# Tuning a nanobody against a tail protein

The target, a tail protein: MLKKLGLVDFHKALKQNIEFFTNKRAYDFVPDGTAAPFYVIEVVDKYPEGTKVMWAEVFSVWIHAIAEEDNSKIGVYSLVEELEEALTMELELPDGFELIRQEQTGIQSLQKDESGEWHAIISYDFKIAYGFKSKI

The starting nanobody (VHH): QVQLQESGGGLVQAGGSLRLSCAASGYDLILYDMGWYRQAPGKEREFVAAIYIGGRTEYADSVKGRFTISRDNAKNTVYLQMNSLKPEDTAVYYCAAKRITRRSFDYWGQGTQVTVSS

Computed backbone of the complex, before any changes:
């Protein structure tokens, strides 16, 4: 019986990586009154992408970066750069799982919201192997 | 403030289809979870469908399999494709928006009438 990496364990690993390397909070649900800056992790898809020899899935993620109200974009640019640097570091996954591919797939939005906070949305794909297929 | 304008309502025979549109202005819809709600005369407004920022969708049981919510961020528009319409679907349909970071903000359109004749 082959065990896939669960969404809870994946989210936890990604959250721990972002918080450790950026020194900012990363939420799945933002508490009322939370002060910027912070990140929000949104897992938007999970799909199979194995090979003839490998069991693997891709986790597609949108990461929100929320910067303090500012007349310039420098704060949100810094949050995006810090996130990008953090995500050059390998996620710490439970035994039996291996990160095969980690890549930014785009910046979906970067704009000031109605509260005056800058809000960027950055997309990433994480391909994670959970086993290898027998050659028979 | 984000401003929402619904269109595409009208009269349709049972079994027919309509596509509702919700055009947004002021801010890009990519910042919002979007939803459709409806209100029949003498009833409370009820949830129909939602599309979350990342693309996940949710439907009321009464419309699941018949209605499809979608968004086109380039056109700043959310759609509700309504198939296999029933007289019970007759209502004013409202578009709504909610920010991921602001729990208390709900923005509503003016509504569009959908009438399904038997």
């Amino acid at each position: 019986m082959l065990k896939k990496l669960g969404l809870v364990d994946f989210h936890k690993a990604l959250k721990q990586n972002i918080e450790f390397f950026t020194n900012k909070r990363a939420y799945d649900f933002v508490p009322d009154g939370t002060a910027a800056p912070f990140y929000v992790i949104e897992v938007v898809d999970k799909y199979p992408e194995g090979t003839k020899v490998m069991w693997a899935e891709v986790f597609s993620v949108w990461i929100h970066a929320i910067a303090e109200e500012d007349n310039s974009k420098i704060g949100v640019y810094s949050l995006v750069e810090e996130l990008e640097e953090a995500l050059t570091m390998e996620l710490e996954l439970p035994d039996g799982f291996e990160l095969i591919r980690q890549e930014q797939t785009g910046i979906q939005s970067l704009q000031k919201d109605e509260s005056g906070e800058w809000h960027a949305i950055i997309s990433y794909d994480f391909k994670i192997a959970y086993g290898f297929k027998s050659k028979i | 403030q984000v401003q929402l304008q619904e269109s595409g309502g009208g009269l349709v025979q049972a079994g027919g289809s309509l596509r509702l549109s919700c055009a947004a202005s002021g801010y890009d819809l990519i910042l919002y979870d979007m939803g459709w709600y409806r209100q029949a005369p003498g009833k409370e407004r009820e949830f129909v469908a939602a599309i979350y920022i990342g693309g996940r969708t949710e439907y009321a049981d009464s419309v699941k399999g018949r209605f499809t919510i979608s968004r086109d961020n380039a056109k700043n528009t959310v759609y509700l494709q309504m198939n296999s319409l029933k007289p019970e679907d007759t209502a004013v349909y409202y578009c709504a928006a909610k920010r991921i970071t602001r729990r208390s903000f709900d923005y509503w359109g003016q509504g569009t009438q959908v009438t399904v004749s038997s």

Residues are numbered sequentially along each chain, without antibody numbering conventions. The site was a face of β-strands, with hydrophobic target residues such as F38, V40, W62, I66 and I121, flanked by acidic ones including D32, E42, D113 and E114. All three CDR loops of the binder touched it. Structures and binding effects here are model predictions, so experiments might show otherwise. Each trial was compared with the baseline, the best design up to that point.

## Trial 1: I53->W

Binder I53, in CDR2, rested against target W62 and H64. With I53->W, the complex was predicted to be less stable. No reliable pose emerged, so the cause was uncertain, but the indole may have been too bulky for this spot.

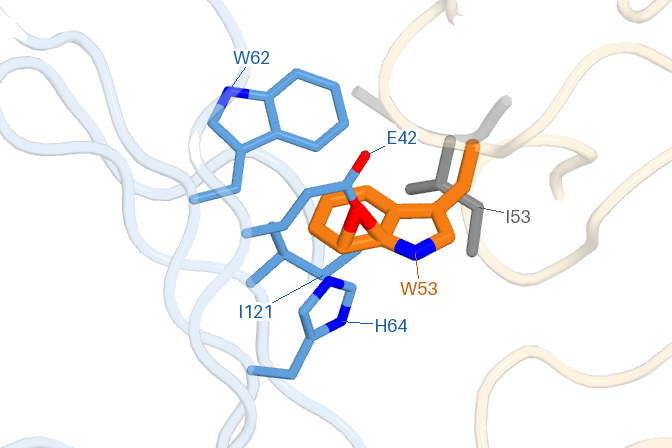
I53->W near target W62 and H64, with the old side chain gray, the new one orange and target residues blue. Only one of the repeated predictions is pictured each time, with dashes for its possible hydrogen bonds; a bond that most other predictions lack is treated as absent in the text.

## Trial 2: Y27->H + I100->Y

Binder Y27, in CDR1, lay against target D113 and E114, while I100, in CDR3, met target V40 and H64. Set against the baseline, the variant had inferior predicted binding. Its placement was too uncertain to interpret, and either substitution could have been responsible.

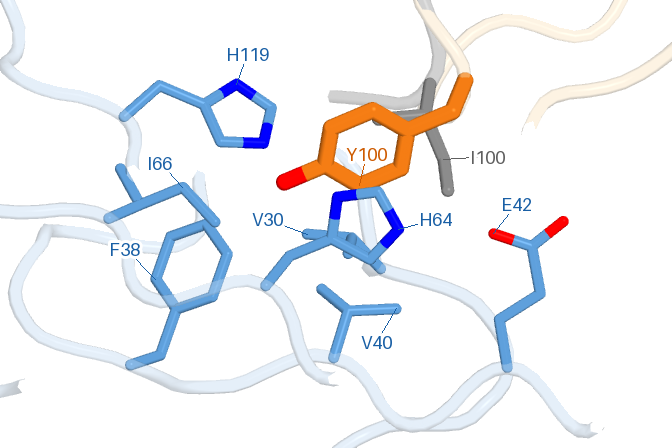
I100->Y laid onto the earlier pose, near target F38, V40, H64 and I66.

## Trial 3: R99->P

Binder R99, in CDR3, formed a salt bridge with target D113. The binder carrying R99->P outperformed the baseline in predicted binding and replaced it.

P99 only grazed target S115, but the pose shifted. Binder Y52 and R56 reached target F29, and binder K98 paired with target D32, while contacts with target W62 and E42 were among those lost. Proline restricts the backbone, so a more favorable loop shape may have outweighed the missing salt bridge.

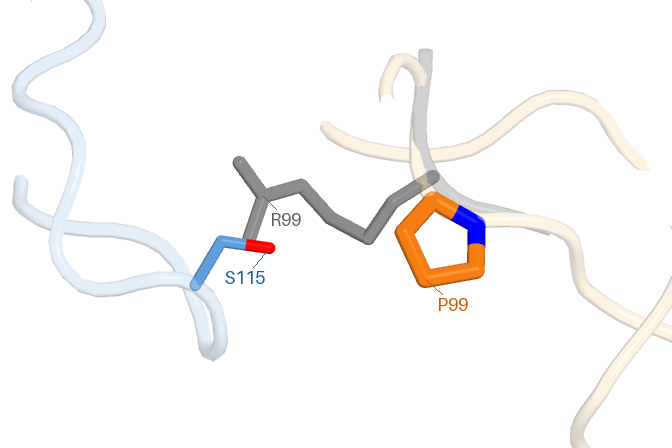
R99->P near target S115, with the old binder laid onto the new pose.

## Trial 4: Y32->H

Binder Y32, in CDR1, hydrogen-bonded to target E114. With Y32->H in place, predicted binding fell. Histidine kept that bond, but the pose moved and the backbone of binder Q1 and V2 lost its bonds to E114. The shorter side chain may have required a less favorable approach.

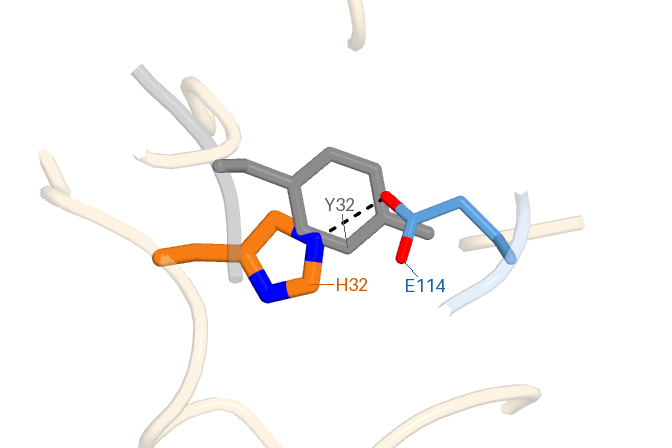
Y32->H beside target E114.

## Trial 5: I100->K

Binder I100 now sat against target V30, F38 and I66. Against the baseline, I100->K was predicted to lose on binding. The lysine reached target E42 and H64 in a shifted pose, and CDR2 left target F29. A new salt bridge to E42 apparently did not repay the lost hydrophobic packing.

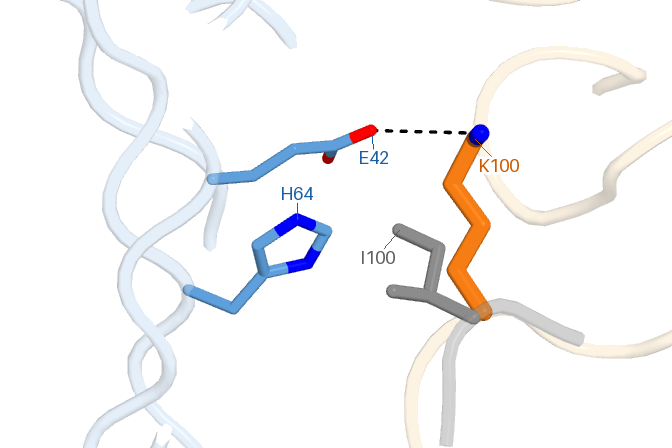
I100->K near target E42 and H64, with the old binder laid onto the new pose.

## Trial 6: K98->D + S104->L

In CDR3, binder K98 formed a salt bridge with target D32, while S104 had no lasting contact. The variant was expected to bind far less strongly, and it could not be placed with confidence. Repulsion between the two aspartates was a plausible cause, though the leucine's effect was not separated.

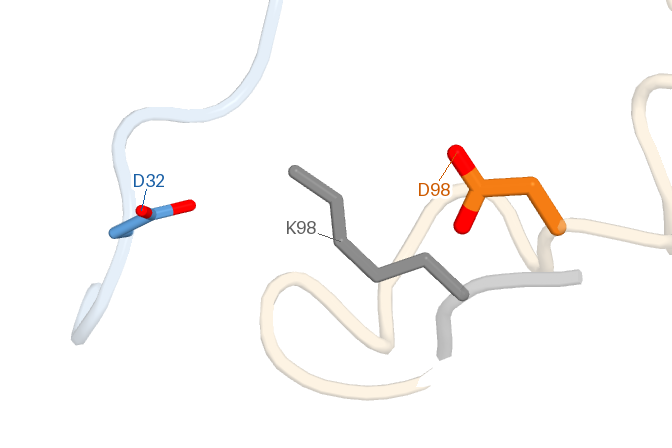
K98->D near target D32.

## Trial 7: D28->K + R103->P

Binder D28, in CDR1, hydrogen-bonded to target Q111, and binder R103, in CDR3, leaned on target D32. With both substitutions, the modelled complex was less stable. K28 merely brushed target Q108, S109 and Q111, P103 hardly reached D32, and binder K98 lost its salt bridge. Weakened polar contacts in either loop could explain the decline.

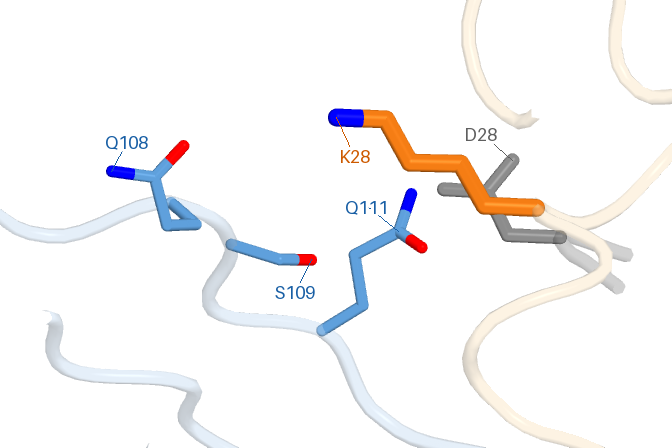
D28->K near target Q108, S109 and Q111.

## Trial 8: G55->D

Binder G55, in CDR2, made only slight contact with target E42. Compared with the baseline, G55->D had far inferior predicted binding. No dependable pose was found. A carboxylate beside E42 would be unfavorable, and the loop may also have needed glycine's backbone freedom.

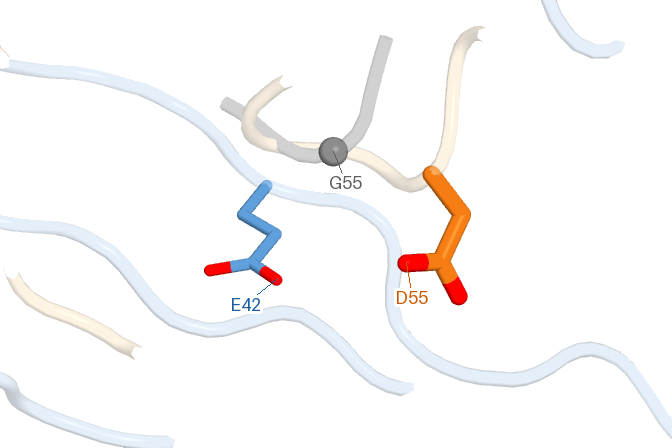
G55->D near target E42.

## Trial 9: Y52->S + G55->Y

In CDR2, binder Y52 lay against target F29, and G55 skirted target E42. The binder carrying both substitutions fell far short of the baseline in predicted binding. Its pose was unresolved, so the loss of an aromatic contact could not be distinguished from crowding at position 55.

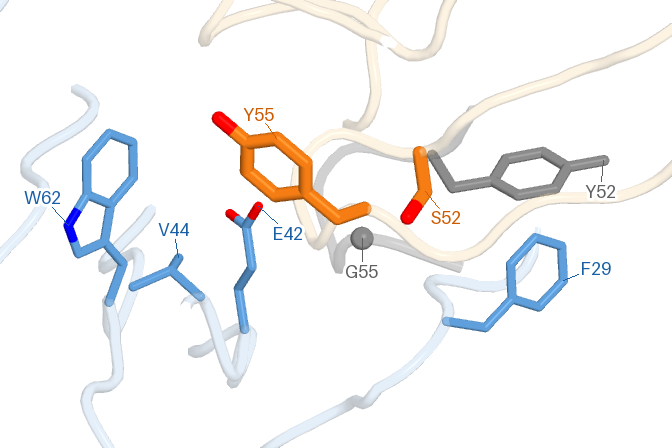
Y52->S + G55->Y laid onto the earlier pose, near target F29, E42, V44 and W62.

## Trial 10: I30->V + Y107->Q

Binder I30, in CDR1, touched target I121, and Y107, in CDR3, hydrogen-bonded to target E114. With these substitutions, predicted binding stayed about level, and the baseline was retained.

V30 met target W62 and I121, while Q107 scarcely reached E114. Binder R102 gained a bond to target S115, but Y32 and K98 lost their polar contacts. Both substitutions may have been tolerated, or their effects may have cancelled.

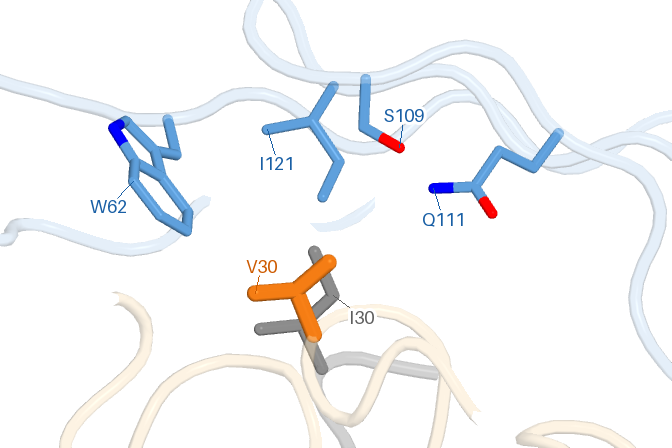
I30->V near target W62 and I121.

## Trial 11: I53->V + R56->S

Binder I53 contacted target V40 and H64, and R56, also in CDR2, lay on target F29. The pair likely lost to the baseline on computed binding. V53 touched target W62 and H64, while S56 held no stable contact. Shortening both side chains probably reduced packing, though neither could be blamed alone.

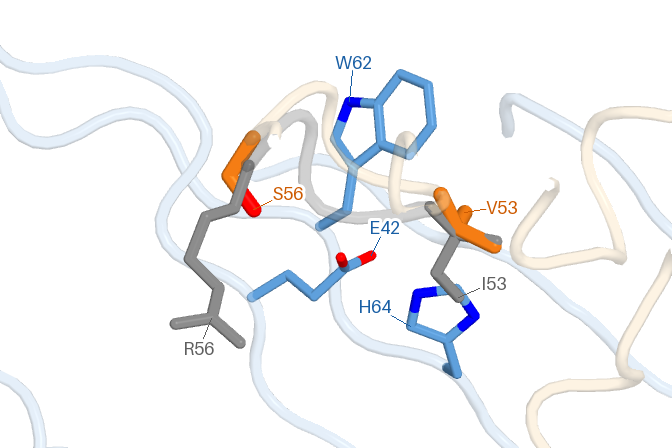
I53->V + R56->S near target E42, W62 and H64, with the old binder laid onto the new pose.

## Trial 12: G55->L + R103->F

Binder G55 lay at the edge of target E42, and R103 rested on target D32. The variant was predicted to bind less strongly. L55 and F103 made similar contacts, but binder Y52 left target F29 and K98 lost its salt bridge. Leucine may have disturbed CDR2, or phenylalanine may have suited the acidic surroundings poorly.

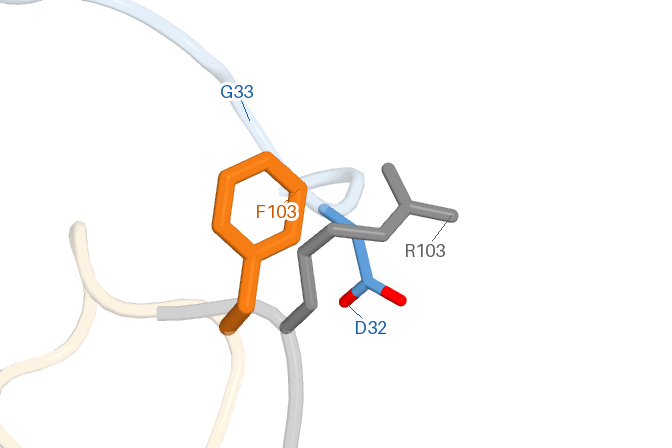
R103->F beside target D32 and G33.

## Trial 13: D28->E + R56->F

Binder D28 bonded to target Q111, and R56 contacted target F29. Once the binder acquired both substitutions, the complex was computed to be less stable. E28 added a hydrogen bond to target S109, F56 stayed on F29, and binder K98 lost its salt bridge. These contacts did not clearly explain the decline.

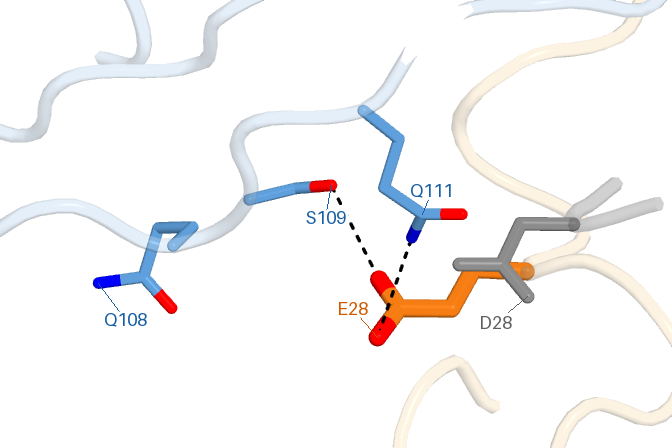
D28->E near target Q108, S109 and Q111.

## Trial 14: I100->P

Binder I100 was still nestled against target V30, F38 and I66. Set against the baseline, I100->P had far superior predicted binding and was carried forward.

P100 touched only I66, and binder D28 moved its side-chain hydrogen bond from target Q111 to S109. The contacts did not account for so large a gain. Consecutive prolines may have held CDR3 in a shape suited to the site, while keeping position 100 compact and nonpolar.

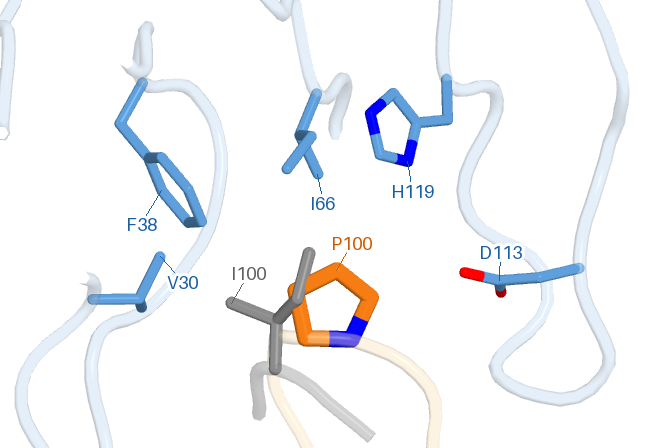
I100->P near target V30, F38 and I66.

## Trial 15: I30->F + R102->N

Binder I30 now fitted among target W62, Q108, S109 and I121, while R102, in CDR3, touched target S115. The binder carrying both substitutions greatly underperformed the baseline in predicted binding.

F30 kept most of those neighbors, but N102 only skimmed S115, and binder D28 lost its hold on target S109. The ring may have displaced CDR1, or removing a positive charge near the acidic loop may have been costly.

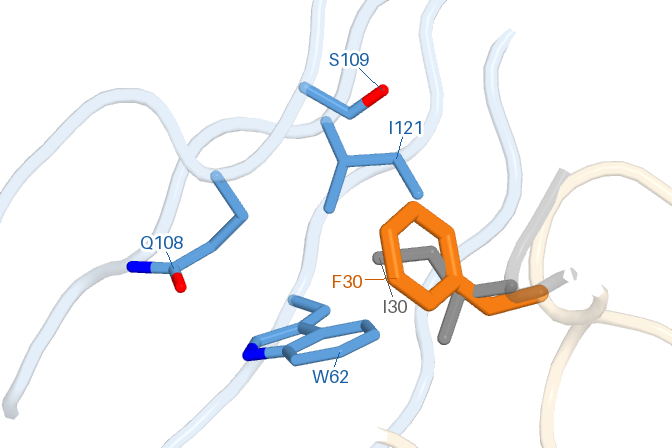
I30->F among target W62, Q108, S109 and I121.

## Trial 16: L31->I + S104->E

Binder L31, in CDR1, contacted target S109, Q111, H119 and I121, with a backbone hydrogen bond to H119. Binder S104 had no persistent partner. With both substitutions in place, predicted binding rose, and this design became the baseline.

I31 retained only the packing and bond with H119, and E104 stayed clear of the target. Isoleucine's branching near the backbone may have steadied CDR1, but this trial could not apportion the gain.

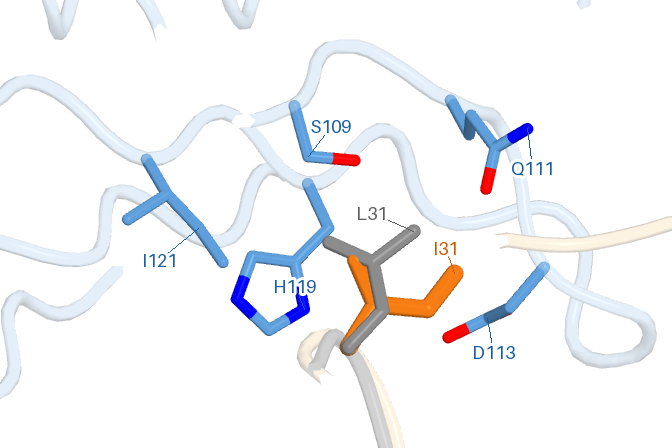
L31->I near target S109, Q111, H119 and I121.

## Trial 17: G54->Y

The backbone of binder G54, in CDR2, hydrogen-bonded to target E42. Against the baseline, G54->Y was predicted to lose heavily. The tyrosine instead lay on target D28, F29 and V30, while binder Y52 lost target F29 and Y32 lost target E114. The ring apparently won its contacts by displacing more useful ones.

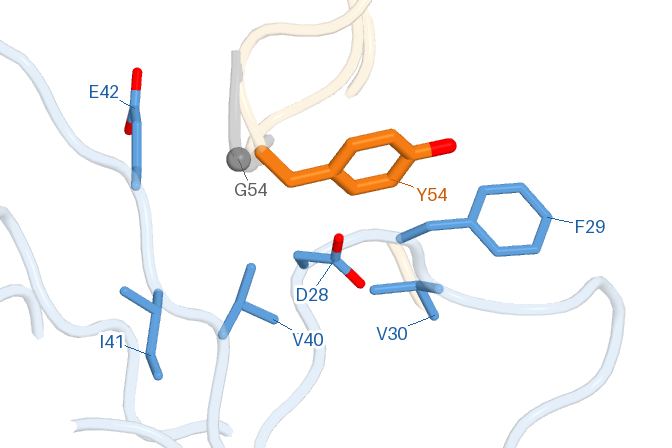
G54->Y near target D28, F29, V30 and E42.

## Trial 18: I31->L

Binder I31 packed against and bonded to target H119. The I31->L variant, which kept E104, was expected to bind less strongly. Leucine recovered its broader contacts, but binder Y32 lost target E114 and R102 lost its bond to target S115. This reversal isolated a benefit of isoleucine, which perhaps positioned the neighboring residues better.

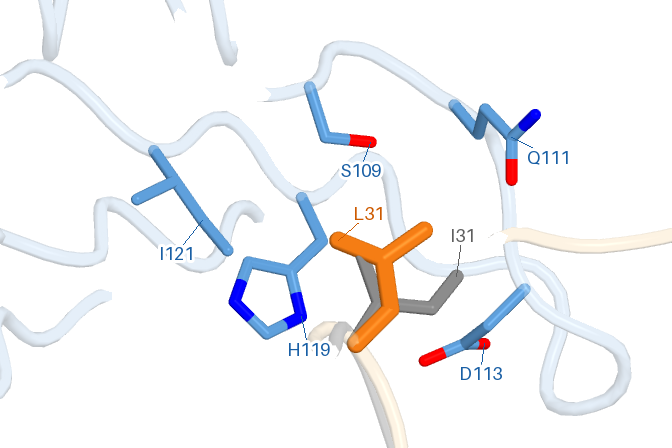
I31->L near target S109, Q111, H119 and I121.

## What this target wants from a binder

The best design came from trial 16 and carried L31->I + R99->P + I100->P + S104->E. Its predicted binding was far better than the starting design's, and its modelled interface was confident.

Its sequence: QVQLQESGGGLVQAGGSLRLSCAASGYDLIIYDMGWYRQAPGKEREFVAAIYIGGRTEYADSVKGRFTISRDNAKNTVYLQMNSLKPEDTAVYYCAAKPPTRREFDYWGQGTQVTVSS

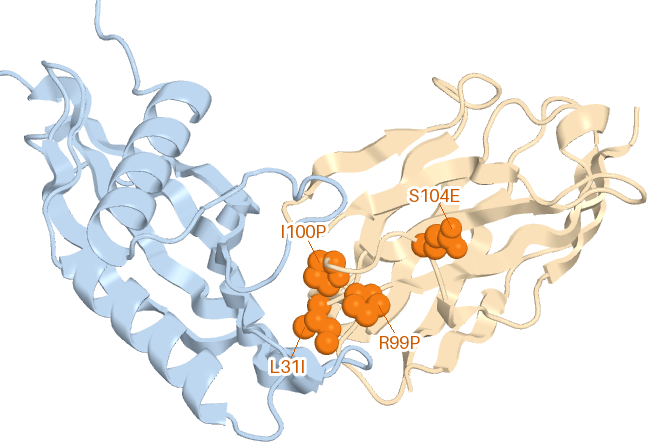
The final complex, with the target pale blue, the binder pale orange and side chains that differ from the start as orange spheres.

The predictions favored prolines at binder positions 99 and 100, probably for loop shape, and isoleucine over leucine at 31, against target H119. Medium aliphatic side chains suited the strands: binder I30 by target W62 and I121, and binder I53 by target V40 and H64. Binder Y52 and R56 covered target F29, and binder T101 met target F38 and E117.

Polar groups secured the margins. Binder D28 bonded to target S109 and Q111, and binder Y32, preferred over histidine, to target E114. Binder R71, in the framework, paired with target E42, R103 with target D32, and R102 bonded to target S115. E104 had no demonstrated role.

The predictions argued for keeping glycine at binder positions 54 and 55, and against tryptophan at 53 or lysine at 100. Less certainly, since they came in pairs, they disfavored aromatics at 30 and 100 and an acid at 98. Throughout, extra contacts at one residue were a poor guide unless the rest of the interface stayed in place.